User: The target is a bacterial SDR family oxidoreductase: MKKHGKGRIINITSIAAKNGGGVGSIAYAASKGGVSTLTKGLAKDLIEYNILVNAIAPGVISTPFHDKYSTLEQRAKMVEQIPMGREGTPEETVGSILFLASKHANYITGEIIEVNGGQLMS

The starting minibinder is: GLMTKEETIAMNKEFIANMRAESERLEREGDPAYRSVDEFIAMSVEVVDDVESGELDLKIRLF

Co-folded model of the target and the binder:
């Protein structure tokens, strides 16, 4: 990290399909919990260096990875659990990243933003 | 893994280009929301400019 400017770390948790289950699965919850704990610990440790540390927890995101191992039936089942009724796009995670990197987030550190179409609210 | 600086800039520039197209569409349709999109674009451009200049050290880590 450069010591003369502002630093921002944004941790991205694994997407739901990568963990082998939906947003409600134990594997996804364990991954998010670990990244959340890491994010909060780093946020505390790095504040003296002017480094803010936050995270994004994406839900079901439409990516080329899904096409490799997902059937239409499997994706339809995942979408049934999403209040918005669809998968998110990779583009729909980038807005949160840019916000967290901006000066408008200068009082935010140790935070996890859920980007999951309402599938899991914590 | 850690995204490279080049990957981070490219991802964010692609997002900005898509938002510019969205703002243009909204304006053609007479939807005043284009003004809010333009404000978000301005914020996003400032972030990318700061990363490129080195004033912002932005690390994106994929787990």
């Amino acid at each position: 990290m450069k010591k003369h400017g502002k630093g921002r770390i944004i941790n991205i948790t694994s997407i739901a399909a990568k963990n082998g289950g939906g947003v409600g699965s134990i594997a996804y919850a364990a991954s998010k919990g670990g990244v959340s704990t890491l994010t909060k610990g780093l946020a505390k440790d790095l504040i003296e260096y002017n480094i803010l540390v936050n995270a994004i927890a994406p839900g079901v995101i439409s990516t080329p990875f899904h096409d490799k191992y997902s059937t239409l039936e499997q994706r339809a089942k995942m979408v049934e659990q999403i209040p918005m009724g669809r998968e998110g796009t990779p583009e729909e995670t980038v807005g949160s990243i840019l916000f967290l990197a901006s000066k408008h987030a200068n009082y935010i550190t140790g935070e996890i933003i859920e980007v999951n179409g309402g599938q899991l609210m914590s | 893994g850690l995204m490279t600086k080049e990957e981070t800039i490219a991802m964010n520039k692609e997002f900005i280009a898509n938002m510019r197209a969205e703002s243009e569409r909204l304006e053609r349709e007479g939807d005043p929301a284009y003004r809010s999109v333009d404000e978000f674009i301005a914020m996003s451009v400032e972030v990318v400019d700061d990363v490129e200049s080195g004033e912002l050290d932005l690390k994106i880590r994929l787990f």

Reply: All structures and effects on binding discussed here come from computational prediction, not measurement.

User: The binder's Asp57, in its strand, touches target Met1 and forms backbone hydrogen bonds with target Lys6 and Arg8. Does the binder attach better after Asp57Leu?

Reply: No, it is predicted to attach less well. The backbone bonds survive, while binder residues 57 and 59 lose contact with target Met1, a small change that may not explain the drop. The parent sequence, meaning the best design so far, changes only when a mutant improves on it, so Asp57 stays.

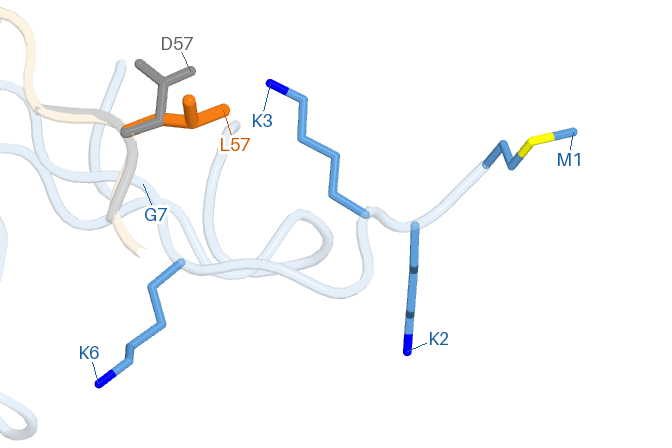
Asp57Leu near target Met1, Lys6 and Gly7, with the old side chain gray, the new one orange and target residues blue. In every panel, a dashed line is a polar contact in that particular model; some don't hold up in repeat predictions, and the text doesn't count them.

User: Binder Arg61 pairs its backbone with target Ile10 and Ile12. Predict the outcome of Arg61Met on complex formation.

Reply: It is predicted to leave complex formation about the same. Methionine keeps the pairing and adds contact with target Asn11, suggesting that the backbone matters most here. The contacts with target Met1 disappear again, so they seem dispensable.

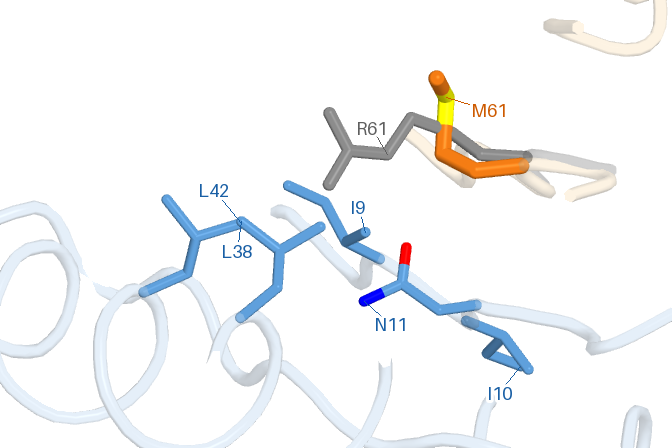
Arg61Met beside target Ile9, Ile10 and Asn11.

User: Gly54, in a binder loop, has no steady target contact. Does Gly54Trp retain, exceed or fall short of the parent's binding?

Reply: It falls far short in the prediction, with no reliable bound arrangement. Glycine may permit a turn before the strand that tryptophan cannot easily adopt.

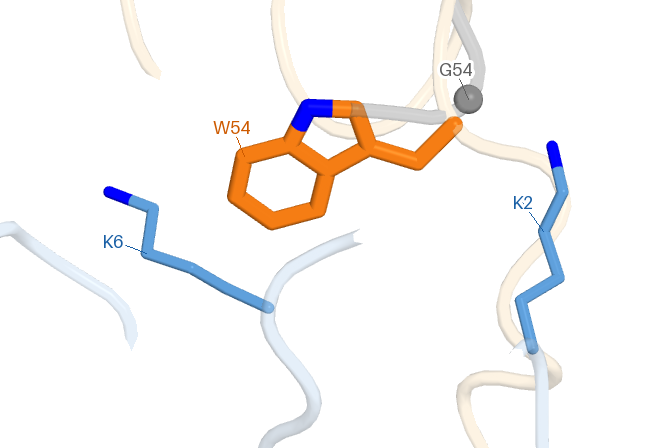
Gly54Trp overlaid on the parent's pose, near target Lys2 and Lys6.

User: Asp49, in the binder's second helix, also lacks steady target contact. What's the likely effect of Asp49Glu?

Reply: Likely no real change in predicted binding. Glutamate keeps the charge and likewise stays clear of the target.

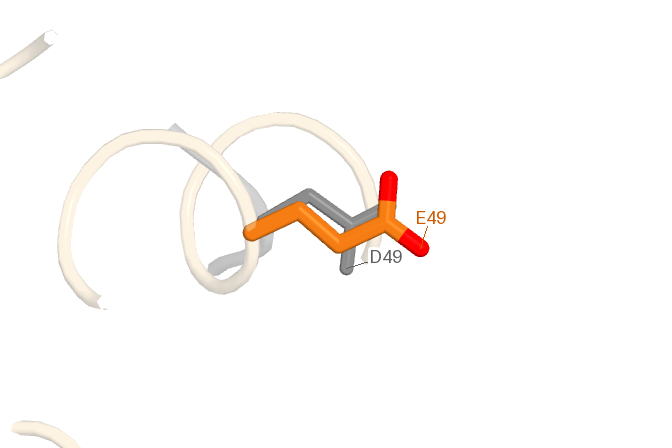
Asp49Glu, with no target residue close enough to draw.

User: The binder's terminal Phe63 rests against target Asn11, Ile12, Val35 and Leu38, and its backbone hydrogen-bonds to target Ile12, Ser14 and Lys18. Should Phe63Trp be avoided?

Reply: Yes, predicted binding drops. Tryptophan gains hydrogen bonds to target Asn11 and Lys32, but loses Ile12, Ser14 and Lys18. The larger ring probably pulls the end of the strand out of place.

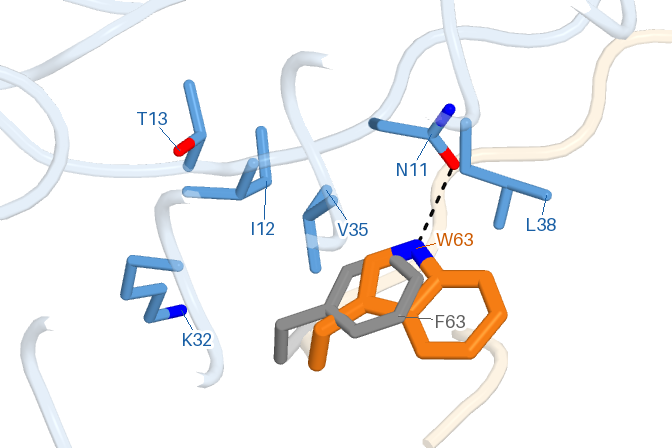
Phe63Trp among target Asn11, Ile12, Lys32, Val35 and Leu38.

User: Next to binder Arg61 and its backbone pairing, Leu62 touches target Ile12. Is the Arg61Phe, Leu62Pro mutant a weaker or stronger partner?

Reply: Much weaker, the prediction suggests. Phe61 keeps the pairing and touches target Ile9, but Pro62 leaves target Ile12 and bonds through its backbone to Lys32. Binder Phe63 loses its hold on target Ile12 and Ser14. Proline fits strands poorly and is the likelier cause, though the mutations are not separated.

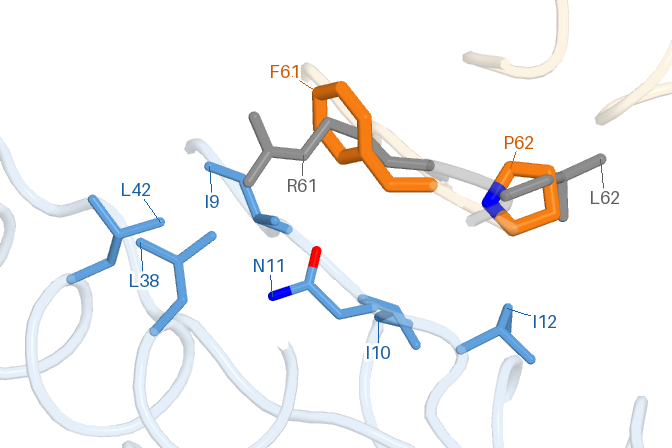
Arg61Phe and Leu62Pro near target Ile9, Ile10, Asn11 and Ile12.

User: Ser44, in the binder's second helix, lies against target Leu98. Does Ser44Leu improve attachment?

Reply: No, predicted attachment is far poorer, and the binder finds no dependable placement. There is probably room for only a small side chain here, even beside a hydrophobic partner.

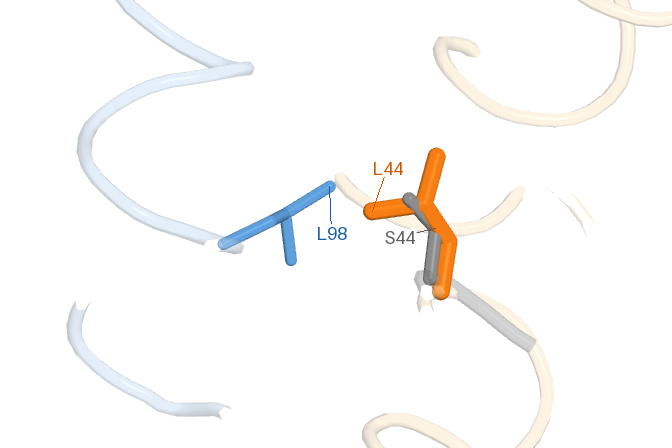
Ser44Leu next to target Leu98.

User: Ile60, in the binder's strand, contacts target Ile12. How does Ile60Trp affect complex formation?

Reply: Complex formation is predicted to be strongly disfavoured, with no trustworthy bound structure. Tryptophan is probably too bulky to fit while the strands stay paired.

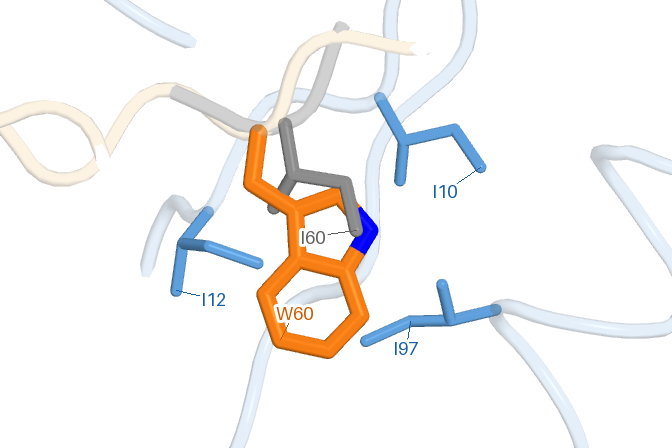
Ile60Trp near target Ile10, Ile12 and Ile97.

User: Glu46, in the binder's second helix, only grazes target Lys103. How does Glu46Pro, combined with Ile60Glu at the contact with target Ile12, compare with the parent?

Reply: It falls far short of the parent's predicted binding, and no convincing complex emerges. Proline could break the helix, and glutamate puts a charge in hydrophobic surroundings. Either might be enough.

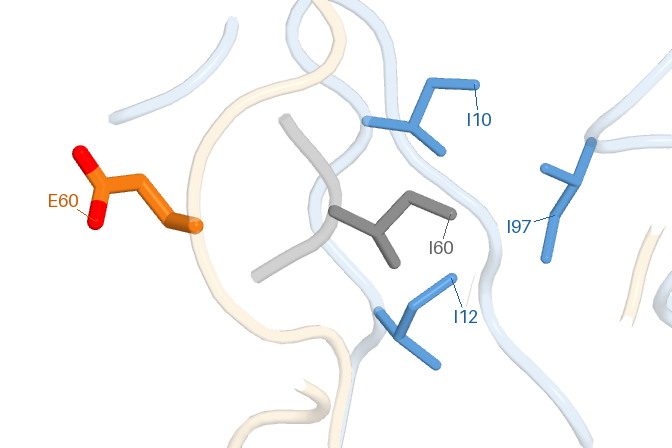
Ile60Glu overlaid on the parent's pose, near target Ile10, Ile12 and Ile97.

User: Asn18, in the binder's first helix, touches and hydrogen-bonds to target Glu91. What's the likely effect of Asn18Asp together with Ile60Leu?

Reply: Likely a loss in predicted binding. Asp18 loses the hydrogen bond and hardly reaches target Glu91, plausibly because the like charges repel. Leu60 shifts from target Ile12 to Ile10 and Ile97. Either mutation could be responsible.

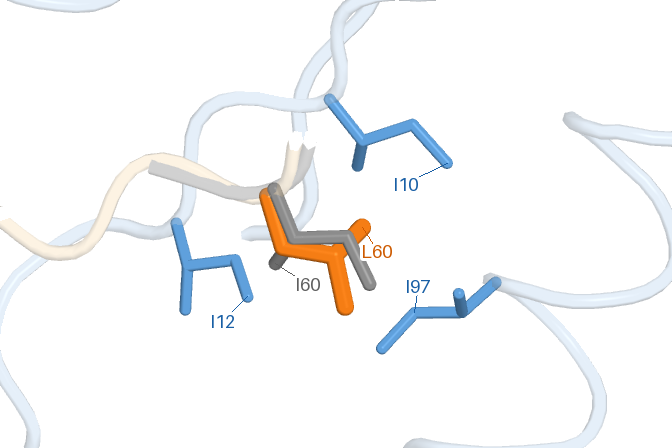
Ile60Leu among target Ile10, Ile12 and Ile97.

User: Binder Lys59 touches target Met1 and Ile9 and pairs its backbone with target Arg8 and Ile10. Should Lys59His with Glu46Arg, at the edge of target Lys103, be avoided?

Reply: Yes, computed binding drops. Arg46 brings a positive charge close to target Lys103, while His59 keeps the pairing but loses target Ile9, which binder Arg61 now touches. Repulsion and altered packing could both contribute.

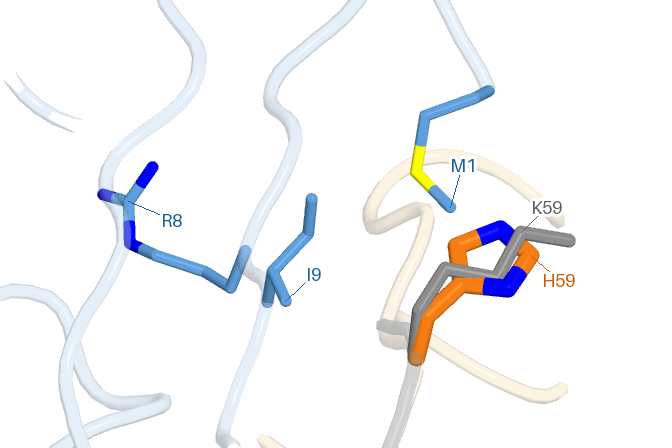
Lys59His beside target Met1, Arg8 and Ile9.

User: Phe15, in the binder's first helix, covers target Glu91, Val94, Gly95 and Leu98. Is the Phe15His mutant a weaker or stronger partner?

Reply: Apparently neither, by the prediction. Histidine loses target Gly95 but keeps the other neighbours and hydrogen-bonds to Glu91. That bond may offset the smaller hydrophobic surface.

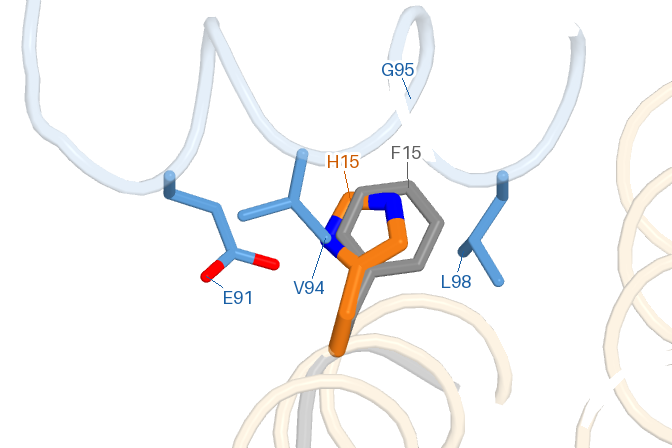
Phe15His against target Glu91, Val94, Gly95 and Leu98.

User: Asn12, in the same binder helix, touches target Leu98. Does the binder attach better after Asn12Met?

Reply: Yes, it is predicted to attach better. Met12 still contacts target Leu98, and binder Met11 now reaches target Ile97. A flexible hydrophobic side chain probably suits this nonpolar patch better than an amide. This mutant becomes the parent sequence.

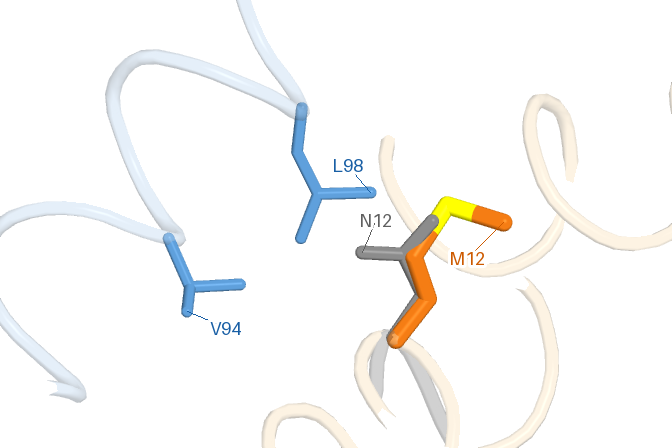
Asn12Met beside target Val94 and Leu98.

User: Binder Leu62 lies against target Ile12. Predict the outcome of Leu62Val on complex formation.

Reply: It is predicted to leave complex formation essentially unaffected. Valine suits strands and still touches target Ile12. Binder Phe63 stops packing against that residue, at little apparent cost.

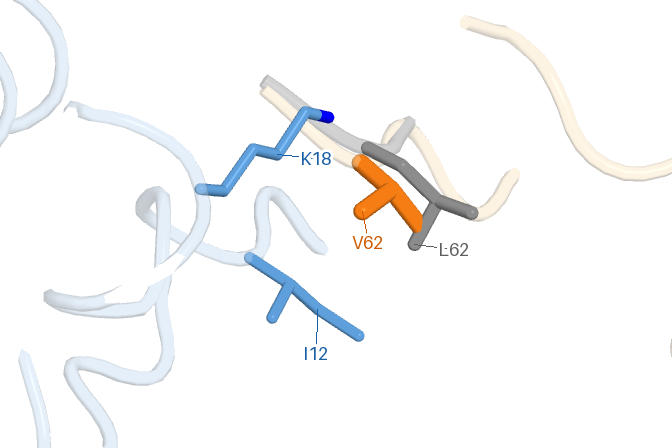
Leu62Val near target Ile12 and Lys18.

User: Leu56, at the start of the binder's strand, leans on target Lys6 and Arg8. Does Leu56Asp retain, exceed or fall short of the parent's binding?

Reply: It falls far short in the prediction, leaving the binder's placement uncertain. Although those target residues are positively charged, leucine probably packs against their carbon chains, which a short, charged aspartate cannot do well.

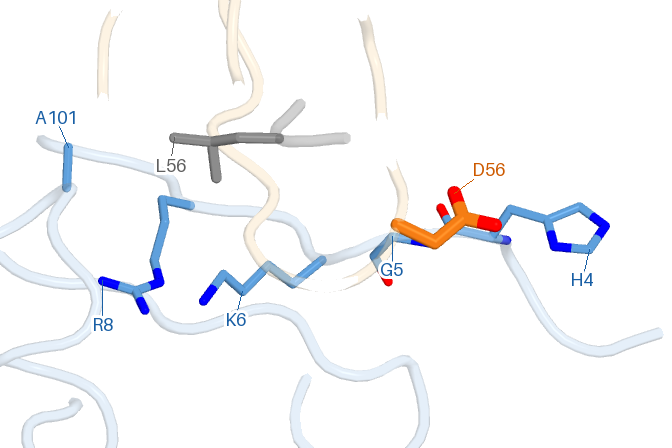
Leu56Asp overlaid on the parent's pose, near target Lys6, Arg8 and Ala101.

User: Met19, in the binder's first helix, has no steady target contact, and Arg61 pairs with target Ile10 and Ile12. What's the likely effect of Met19Gln with Arg61Met?

Reply: Likely a gain in predicted binding. Gln19 hydrogen-bonds to target Glu91, and Met61 keeps the pairing while touching target Asn11. Arg61Met alone is neutral in the earlier parent, which points toward Gln19, though that mutation is not tested alone. Both enter the parent sequence.

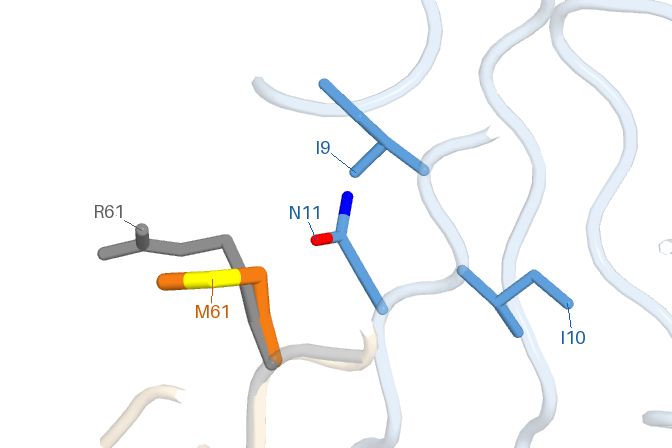
Arg61Met alongside target Ile9, Ile10 and Asn11.

User: Binder Leu58 nestles against target Arg8, Ile10 and Ala101, and Leu56 against target Lys6 and Arg8. Should Leu56Lys with Leu58Asp be avoided?

Reply: Yes, predicted binding drops sharply, with no credible docked arrangement. Both mutations replace hydrophobic packing with charge, and Lys56 may also repel its positive target neighbours. Their separate shares are unknown.

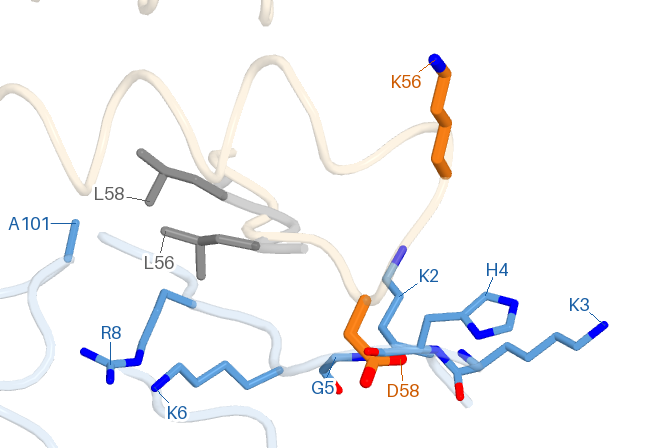
Leu56Lys and Leu58Asp overlaid on the parent's pose, near target Lys6, Arg8 and Ala101.

User: Glu55, in the binder's loop, just brushes target Gly5 and Lys6, while Leu62 touches target Ile12. Is the Glu55Met, Leu62Phe mutant a weaker or stronger partner?

Reply: Apparently neither, as modelled. Met55 adds a backbone hydrogen bond with target Lys6, and Phe62 keeps contact with target Ile12, though binder Phe63 no longer packs there. These effects may be small or may cancel, and neither mutation is kept.

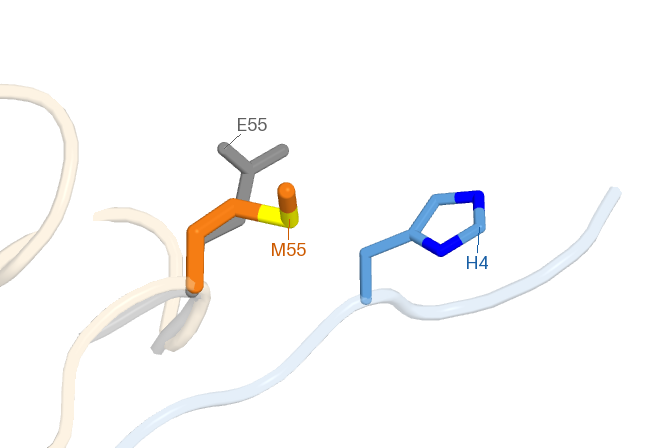
Glu55Met near target His4.

User: Which design is best overall, and what does this target want from a binder?

Reply: The best carries Asn12Met, Met19Gln and Arg61Met. It is predicted to bind far better than the starting design, with a confidently modelled interface. Its sequence is: GLMTKEETIAMMKEFIANQRAESERLEREGDPAYRSVDEFIAMSVEVVDDVESGELDLKIMLF

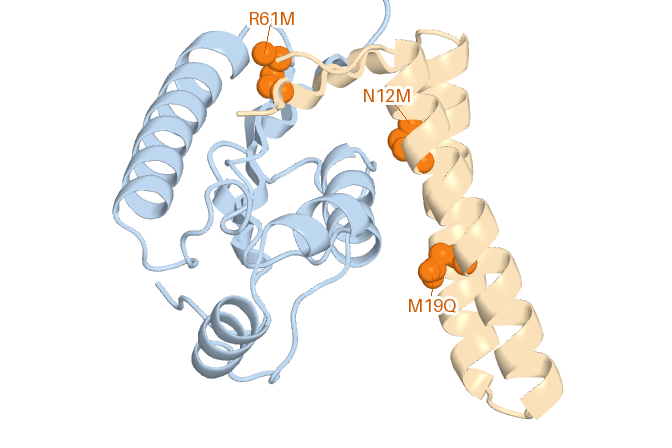
The final complex, with the target pale blue, the binder pale orange and side chains that differ from the start as orange spheres.

The predictions favour a binder strand whose backbone, at positions 57, 59, 61 and 63, pairs with the target from Lys6 to Ile12. Hydrophobic binder residues support it: leucine at 56 and 58, isoleucine at 60, and phenylalanine at 63 against target Val35 and Leu38. Position 62 accepts leucine or valine, and apparently phenylalanine.

They also favour nonpolar cover for the target helix around Val94, Ile97 and Leu98, from binder Met11, Met12 and a ring at 15. Binder Phe40, Met43 and Val47 extend that cover, though they are never varied. Near target Glu91, neutral hydrogen-bond donors such as binder Asn18 and Gln19 appear to fit.

On the binder, the predictions argue against extra bulk at 44, 60 and 63, tryptophan in place of Gly54, leucine in place of Asp57, and charge at 56. With less certainty, since these mutations come in pairs, they also discourage charge at 58 or 60, proline in the helix or strand, and like charges facing target Glu91 or Lys103.